Engineer: What is the target, and where does the binder sit on it?

Analyst: It is a GrpB family protein from Alphaproteobacteria, and the sequence may be only one domain of it. The binder is a 64-residue minibinder. Its site on the target combines greasy and aromatic helix residues (F116, W145, Y148, I156), a strand-and-loop patch (F78, H79, D81, S82, G83) and positive charges (R2, K49, K51, R99, R113, K152).

Engineer: These are the sequences I start from.
Target: MRAIKVVDYDPSWPLLFAQISSGVSTLLSDLVLSVDHIGSTSVPGLAAKPKIDLDVVVISDDVLPAAIEAVRAADFVFHGDSGGQRWAFTRDHDGYGFRLYLCGPDHRGHRERILFRDYLEDCPERATAYADLKRRLAARADGDWDVYTGGKTEFISETLRLAECGAHSAAD
Starting binder, the first parent: MDLVEMMELLVDVIDGLGTAEDAKHFKKNIIARNPELEQYKGYSPTELAELVKEKYGIDFKEEV

Folding the sequences together gives this model.
């Protein structure tokens, strides 16, 4: 079995992120604006596969080729564009999988990933609903890839809508 | 890289708020960089998920 199974939240996950984030920040130096922990391991208390996902935001799209080469040289395996010029890398370290994505400062998907993460962290009931949704979609043994991917769309869109409304309200 | 590893990367995109079109695009880029996967170039992600289940007994939904 090559798939990594979902496990209970592990409080070491933020520490693993901090270690890789420090290394990436040093590696990229003045090319990087931020290194952000994303995905299910970034939400305290949420069960997840023990894979650390990170978005690495560079200062401009113009430096992406240089950033890609620097990350490749640092023992990450490069897989190309994962969507909208978000460049995907993997590395295995100490039994954990790392998923690193390089993107520019205006990447819409990055902003949405941050909003989604923050909302789930602030609203445990929503995080539980997301986990339950994923279980229901996975339990459809006859469901195909399109059913799985489409079934999440409404939940994600509504969660982002809620996050946007809360952000506007808080700003006032 | 093998078929199962590629499939896991596509699922990671979807679980990370990527679109179905992102996953199709990513598959193309992964295969371009991994010649051993060229035989899967003509398969949609849907067809790949079925193939992984048939060939290896792995259900892509086990990621949750």
């Amino acid at each position: 079995m090559r798939a990594i199974k979902v496990v209970d939240y592990d409080p070491s996950w933020p520490l693993l992120f901090a270690q890789i984030s420090s290394g990436v920040s040093t590696l990229l130096s003045d090319l990087v604006l931020s290194v952000d922990h994303i995905g299910s391991t970034s939400v305290p208390g949420l069960a997840a596969k023990p894979k650390i996902d990170l978005d690495v935001v560079v200062i401009s799209d113009d430096v992406l080729p240089a950033a890609i080469e620097a990350v490749r040289a640092a023992d990450f395996v490069f897989h190309g564009d994962s969507g909208g010029q978000r460049w995907a890398f993997t590395r295995d370290h100490d039994g954990y999988g790392f998923r690193l994505y390089l993107c520019g400062p205006d990447h819409r998907g990055h902003r949405e990933r941050i909003l989604f993460r923050d909302y789930l962290e602030d609203c445990p009931e929503r995080a539980t609903a997301y986990a339950d949704l994923k279980r229901r979609l996975a339990a459809r043994a006859d469901g195909d890839w399109d059913v799985y991917t489409g079934g999440k769309t409404e939940f994600i869109s509504e969660t982002l809508r809620l996050a946007e409304c809360g952000a506007h309200s808080a700003a006032d | 890289m093998d078929l199962v590893e590629m499939m896991e990367l596509l699922v990671d995109v979807i679980d990370g708020l990527g679109t179905a079109e992102d996953a199709k695009h990513f598959k193309k880029n992964i295969i371009a960089r991994n010649p051993e996967l060229e035989q899967y170039k003509g398969y949609s992600p849907t067809e790949l998920a079925e193939l992984v289940k048939e060939k290896y007994g792995i259900d892509f939904k086990e990621e949750v």

Analyst: Every structure and effect here is computed, not measured: each verdict rests on an interface score from a structure prediction model. A round replaces the parent only if it is predicted to bind better.

Engineer: Round one is V11I + F60Y, in helix 1 and a late loop. Does it undermine what the parent already does well against the target?

Analyst: No, it is predicted to keep pace, and the parent stays. V11 packs on the target's W145, and I11 does too, probably because one greasy side chain replaces another. Neither F60 nor Y60 has a steady target contact.

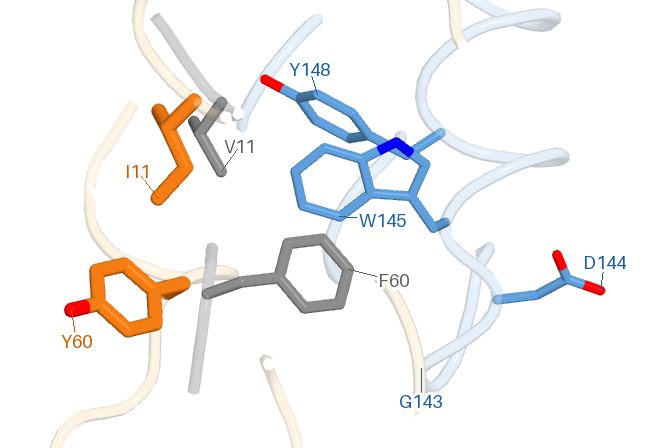
Close-up of V11I and F60Y, with old side chains gray, new ones orange and target residues, including W145 and Y148, blue. Dashes in these pictures mark polar contacts in a single prediction; the text goes by what most predictions agree on, which may be fewer bonds.

Engineer: Next, R33L + E63D, in helix 2 and the late loop. Does it raise binding?

Analyst: It doesn't; predicted binding is flat. R33 packs on the target's F78 and H79, bonds to F78's backbone and sits near the like-charged R72. L33 keeps only the packing, so losing the hydrogen bond and losing the repulsion may offset each other. D63 gains a backbone hydrogen bond to target K49, where E63 made little contact. The parent is unchanged.

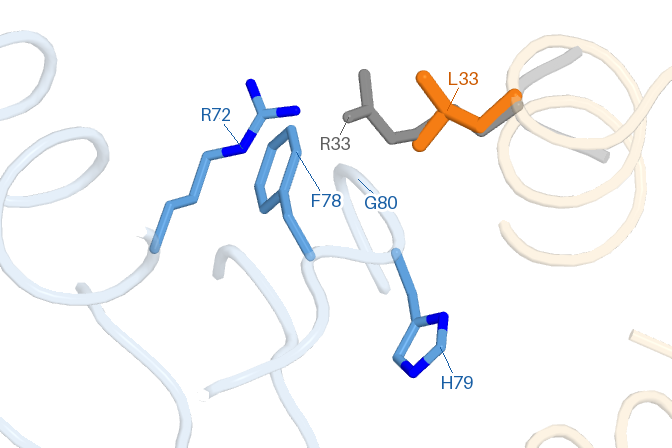
Close-up of R33L, old side chain gray and new one orange, with target residues R72, F78, H79 and G80 in blue.

Engineer: Now two swaps in helix 1, D12E + I14V. Do they reduce binding to the target?

Analyst: Yes, they are predicted to reduce it. E12 keeps D12's salt bridge with target R99 but comes near D53, a like charge. I14 packs on W145, Y148 and T149, and its backbone bonds to K152; V14 keeps only W145 and T149. The smaller side chain plausibly fills the site less well, though the pair can't be separated. The parent stays.

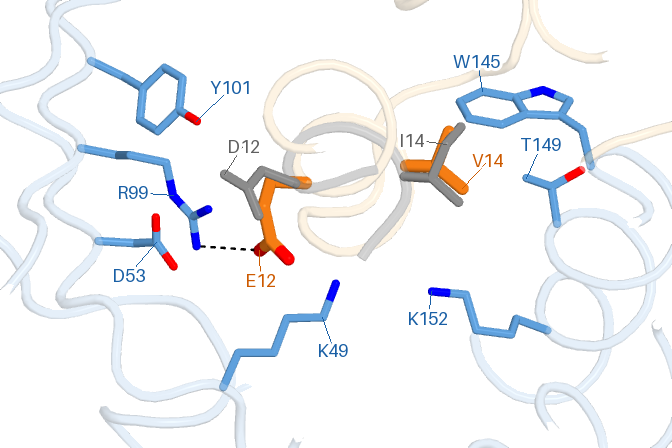
Close-up of D12E and I14V, old side chains gray and new ones orange, with target residues including D53, R99, W145 and K152 in blue.

Engineer: Imagine a version that differs from the parent only by L17A + F60Q, both in loops. How would its affinity compare?

Analyst: Far lower, by prediction. L17 packs on the target's R113, F116 and I156. With A17 the model no longer places the binder with confidence, so there are no new contacts to read. F60 had no steady contact to lose, so the missing greasy bulk at 17 is the likelier cause, but not a proven one. The parent stands.

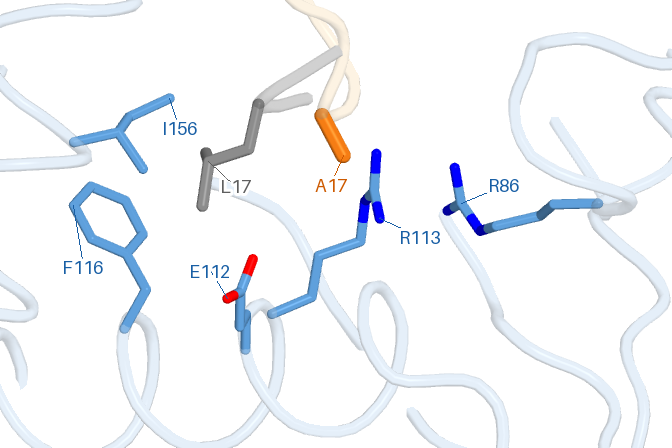
Close-up of L17A, old side chain gray and new one orange, with target residues R86, E112, R113, F116 and I156 in blue.

Engineer: Is binding preserved, improved or reduced following V4T + I58L, one swap in helix 1 and one in a loop?

Analyst: Preserved, according to the model. V4 packs on target R2; T4 instead bonds through its side chain to M1's backbone. That polar contact may make up for the lost packing. Position 58 grazes the target before and after. The parent holds.

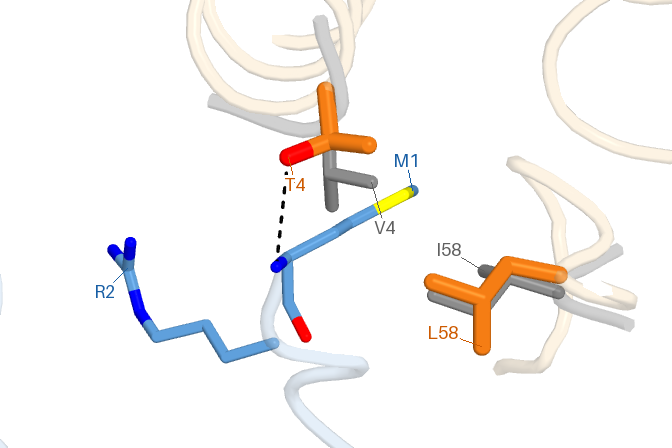
Close-up of V4T and I58L, old side chains gray and new ones orange, with target residues M1 and R2 in blue.

Engineer: Does G16W + D22Y, in a loop and helix 2, undermine what the parent does well?

Analyst: Yes, it is predicted to weaken binding. G16 offers only a backbone hydrogen bond to target R113. W16 packs on E112, R113, F116 and I156, but the whole pose shifts, and D12 loses its salt bridge with R99. D22 packs on G83; Y22 finds no steady contact. The tryptophan's bulk may be what displaces the binder. The parent is kept.

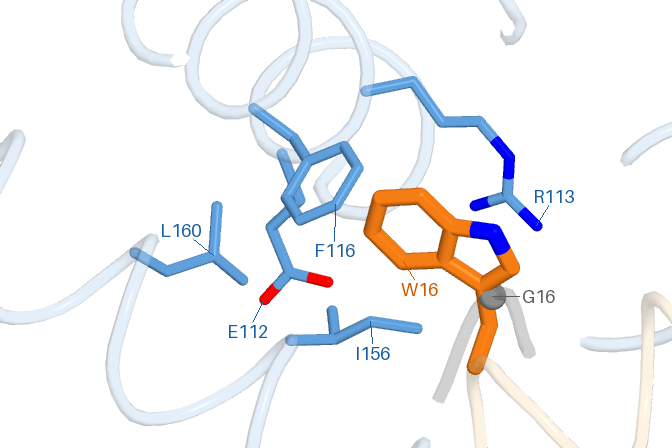
Close-up of G16W, with the old binder laid onto the new pose, old side chain gray, new one orange, and target residues including R113, F116 and I156 blue.

Engineer: Say whether L10R + H25V, in helices 1 and 2, raises binding.

Analyst: It doesn't; the prediction is flat. L10 scarcely meets target W145, and R10 has no steady contact. H25 packs on and hydrogen-bonds to D81, while V25 packs on G83 instead. Swapping a polar contact for a greasy one seems tolerable here, and the parent remains.

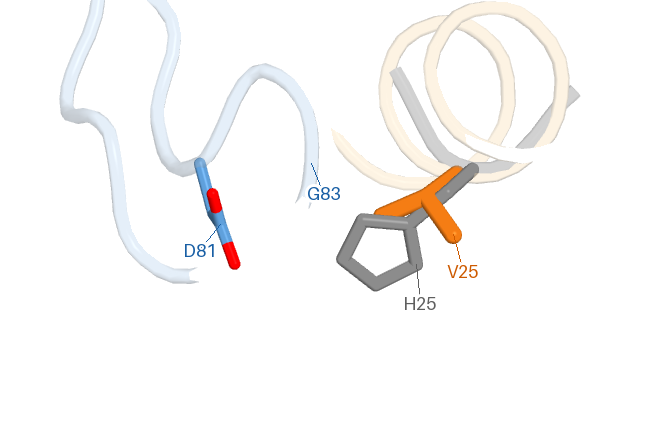
Close-up of H25V, old side chain gray and new one orange, with target residues D81 and G83 in blue.

Engineer: Does E8Q + V11K, both in helix 1, reduce binding?

Analyst: No, predicted binding holds. E8 only brushes the target's R2 and I4, and Q8 packs on I4. V11 gives up its packing on W145, and K11 lies near K49, a like charge. That looks unfavorable, so the contacts don't explain the flat result. The parent stays.

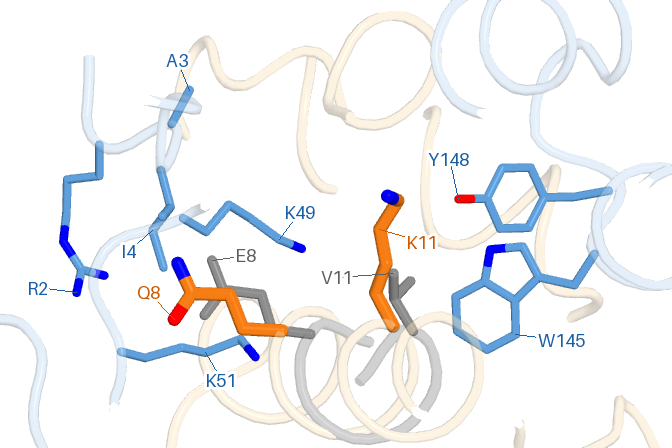
Close-up of E8Q and V11K, old side chains gray and new ones orange, with target residues including I4, K49 and W145 in blue.

Engineer: Take the parent with only V4T + F26W, in helices 1 and 2. How would its affinity compare?

Analyst: Lower, by prediction. F26 packs on the target's H79, D81, S82 and A88; W26 keeps all four and adds G80. Yet D15 loses both its hydrogen bond to Y148 and its salt bridge with K152. The larger ring may disturb the fit elsewhere. V4T was in an earlier flat round, which points toward F26W without proving it. The parent is unchanged.

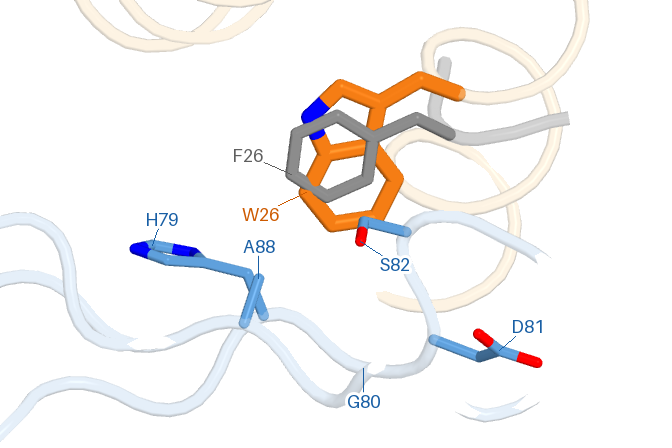
Close-up of F26W, old side chain gray and new one orange, with target residues H79, G80, D81, S82 and A88 in blue.

Engineer: Is binding preserved, improved or reduced following L10Y + D12E, both in helix 1?

Analyst: Reduced, and by a large margin in the model. Y10 grazes W145 just as L10 did. E12 keeps the salt bridge with target R99 but again sits close to D53, where like charges should repel. I14 also stops packing on W145, and D15 loses its bond to Y148. These changes fit a loss but don't account for its size. The parent stands.

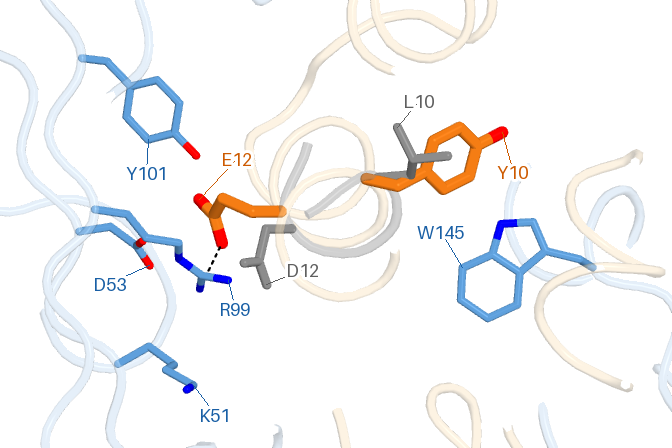
Close-up of L10Y and D12E, old side chains gray and new ones orange, with target residues including D53, R99 and W145 in blue.

Engineer: Does L17I + D22E, in a loop and helix 2, undermine the parent's strengths?

Analyst: Yes, predicted binding drops. I17 keeps L17's packing on R113, F116 and I156 and even adds E112, so contacts alone don't condemn it; its different shape may fit less well. D22 packs on target G83, whereas E22 merely skims S82, and H25 loses its hydrogen bond to D81. Either swap could be to blame. The parent stays.

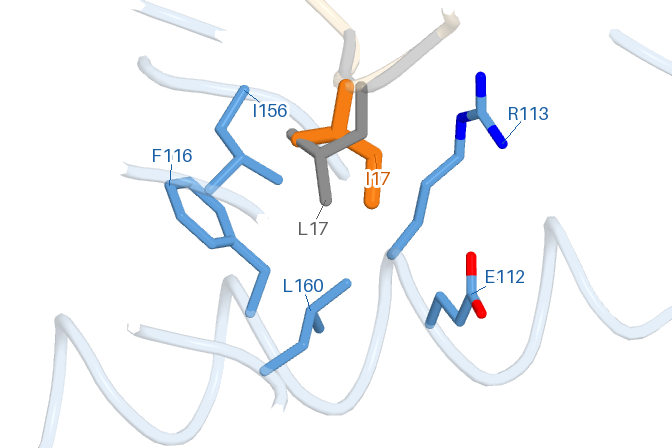
Close-up of L17I, old side chain gray and new one orange, with target residues including E112, R113, F116 and I156 in blue.

Engineer: Does A23Y + T46W, in helices 2 and 4, raise binding?

Analyst: It doesn't; it is predicted to lower it. A23 lightly touches W145, and T46 packs on W145 and hydrogen-bonds to D146. Neither Y23 nor W46 has a steady contact, and the pose shifts, costing M7 its packing on W145. Two bulky rings probably don't fit where small side chains did. The parent remains.

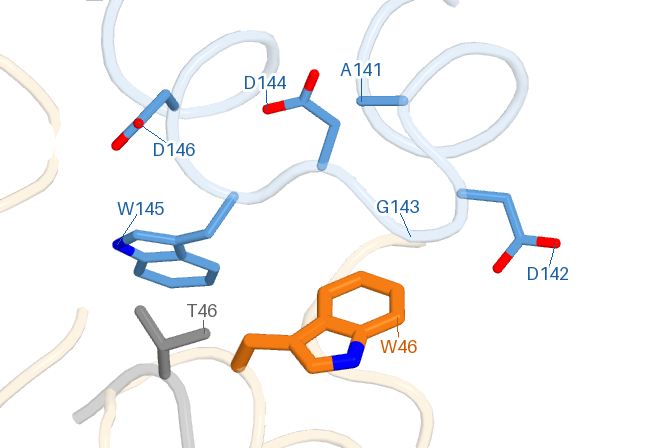
Close-up of T46W, old side chain gray and new one orange, with target residues including G143, W145 and D146 in blue.

Engineer: Does I14T + G18D, in helix 1 and a loop, reduce binding to the target?

Analyst: Yes, and strongly, by prediction. D18 gains a salt bridge with target R113, where G18 had little contact. But T14 only skims W145, T149 and K152, where I14 packed firmly and its backbone bonded to K152. A smaller, more polar side chain probably suits this greasy spot poorly, though G18D could share the blame. The parent holds.

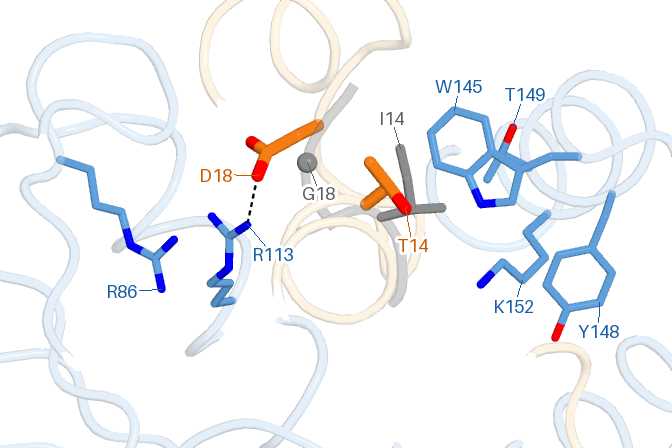
Close-up of I14T and G18D, old side chains gray and new ones orange, with target residues including R113, W145, Y148 and K152 in blue.

Engineer: Consider a version differing from the parent only by K61M + E63Q, both in the late loop. How does its affinity compare?

Analyst: Higher, the model predicts, so K61M + E63Q becomes the new parent. K61 packs on A138 and Y148; M61 covers those plus A141, G143 and W145. An uncharged, greasy side chain likely suits this surface better. Q63, like E63, makes only light contact. V64 now packs on W145 and Y148. The pair was tested together, so the credit is shared.

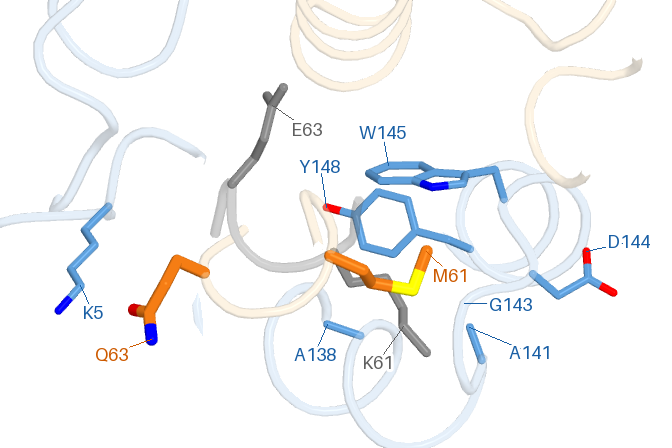
Close-up of K61M and E63Q, old side chains gray and new ones orange, with target residues including A138, A141, W145 and Y148 in blue.

Engineer: On that new parent, is binding preserved, improved or reduced following L9D + F26S, in helices 1 and 2?

Analyst: Reduced, by prediction. D9 still packs on target H79 and adds a hydrogen bond to it and a salt bridge with R99. S26, however, packs only on S82, losing F26's hold on H79, D81 and A88. The lost aromatic bulk may outweigh the new charge pairing. The parent keeps L9 and F26.

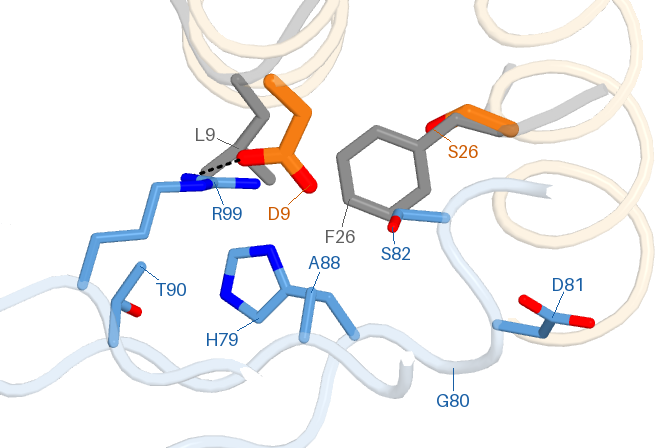
Close-up of L9D and F26S, old side chains gray and new ones orange, with target residues including H79, D81, S82 and R99 in blue.

Engineer: Does E8I + F26H, again in helices 1 and 2, undermine what the parent does well?

Analyst: No, it is predicted to keep pace. I8 gives up E8's salt bridges with target K51 and R99. H26 still packs on H79 and S82, and its side chain bonds to D81's backbone. Histidine is also an aromatic ring, which may be why it substitutes tolerably. The parent is unchanged.

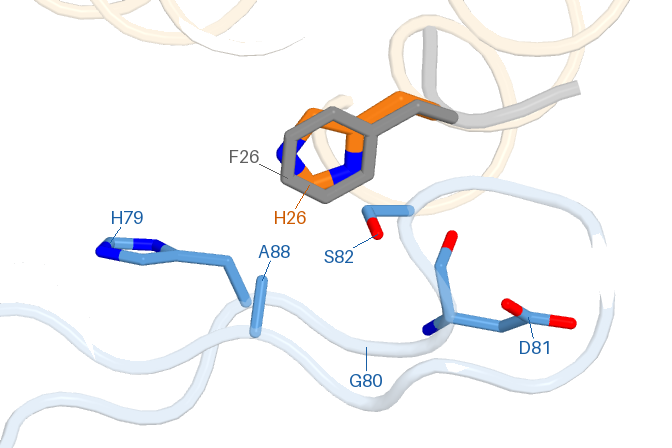
Close-up of F26H, old side chain gray and new one orange, with target residues H79, G80, D81, S82 and A88 in blue.

Engineer: Say whether G16D + A20I, in a loop and helix 2, raises binding.

Analyst: It does, by prediction, and both swaps join the parent. G16's backbone hydrogen bond to target R113 gives way to a salt bridge from D16. A20 hardly meets D146 and T149, while I20 packs on W145 and D146. Opposite charge at one position and added greasy bulk at the other both look favorable, but nothing separates them.

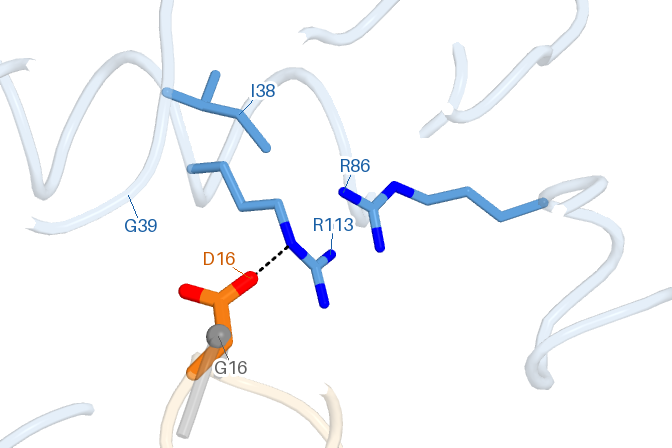
Close-up of G16D, old side chain gray and new one orange, with target residues I38, G39, R86 and R113 in blue.

Engineer: On the updated parent, does D2E + M7A, in the first loop and helix 1, reduce binding?

Analyst: No, predicted binding holds. D2 has a salt bridge with target R2 that E2 lacks, and M7's slight touch on W145 disappears. E8 and D12 both gain salt bridges with K49, which may compensate. The parent stays as it was.

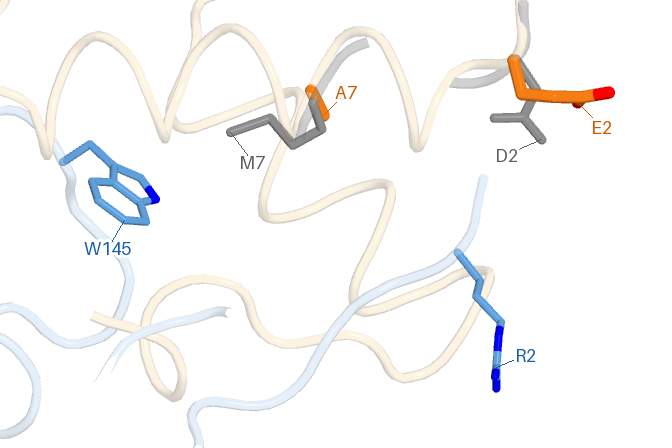
Close-up of D2E and M7A, old side chains gray and new ones orange, with target residues R2 and W145 in blue.

Engineer: So which design finishes best?

Analyst: The start plus K61M + E63Q + G16D + A20I, predicted to bind better than the original.
Final binder: MDLVEMMELLVDVIDDLGTIEDAKHFKKNIIARNPELEQYKGYSPTELAELVKEKYGIDFMEQV

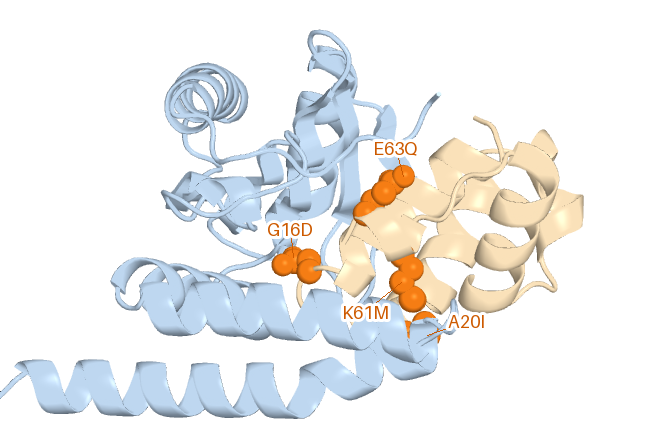
The whole final complex, with the target pale blue, the binder pale orange and the side chains that differ from the start shown as orange spheres.

Engineer: What does this target want from a binder?

Analyst: The predictions favor greasy side chains against its helices. Keep L17 on R113, F116 and I156, and I14 by W145: every round that changed either was predicted to lose, though always with a partner swap. M61 and I20 extend that greasy cover around W145.

At 26, the strand-and-loop patch seems to want a mid-sized aromatic ring. Phenylalanine serves, histidine held level, and the rounds with tryptophan or serine fell.

For charge, the site favors acids facing its basic residues: D16 toward R113, D12 toward R99, D15 toward K152. Keep D12 short, since both rounds with D12E lost and both placed it near D53. But a new salt bridge alone is no guarantee, as the rounds with G18D and L9D show.

Avoid large rings at 16 and 46, where the pose shifted, and be wary of changing D22, which was part of two losing rounds. Positions 4, 8, 11, 25 and 33 look more forgiving, each having been in at least one flat round. Since every round paired two swaps, these lessons remain inferences, and whether any of these designs really binds is unknown.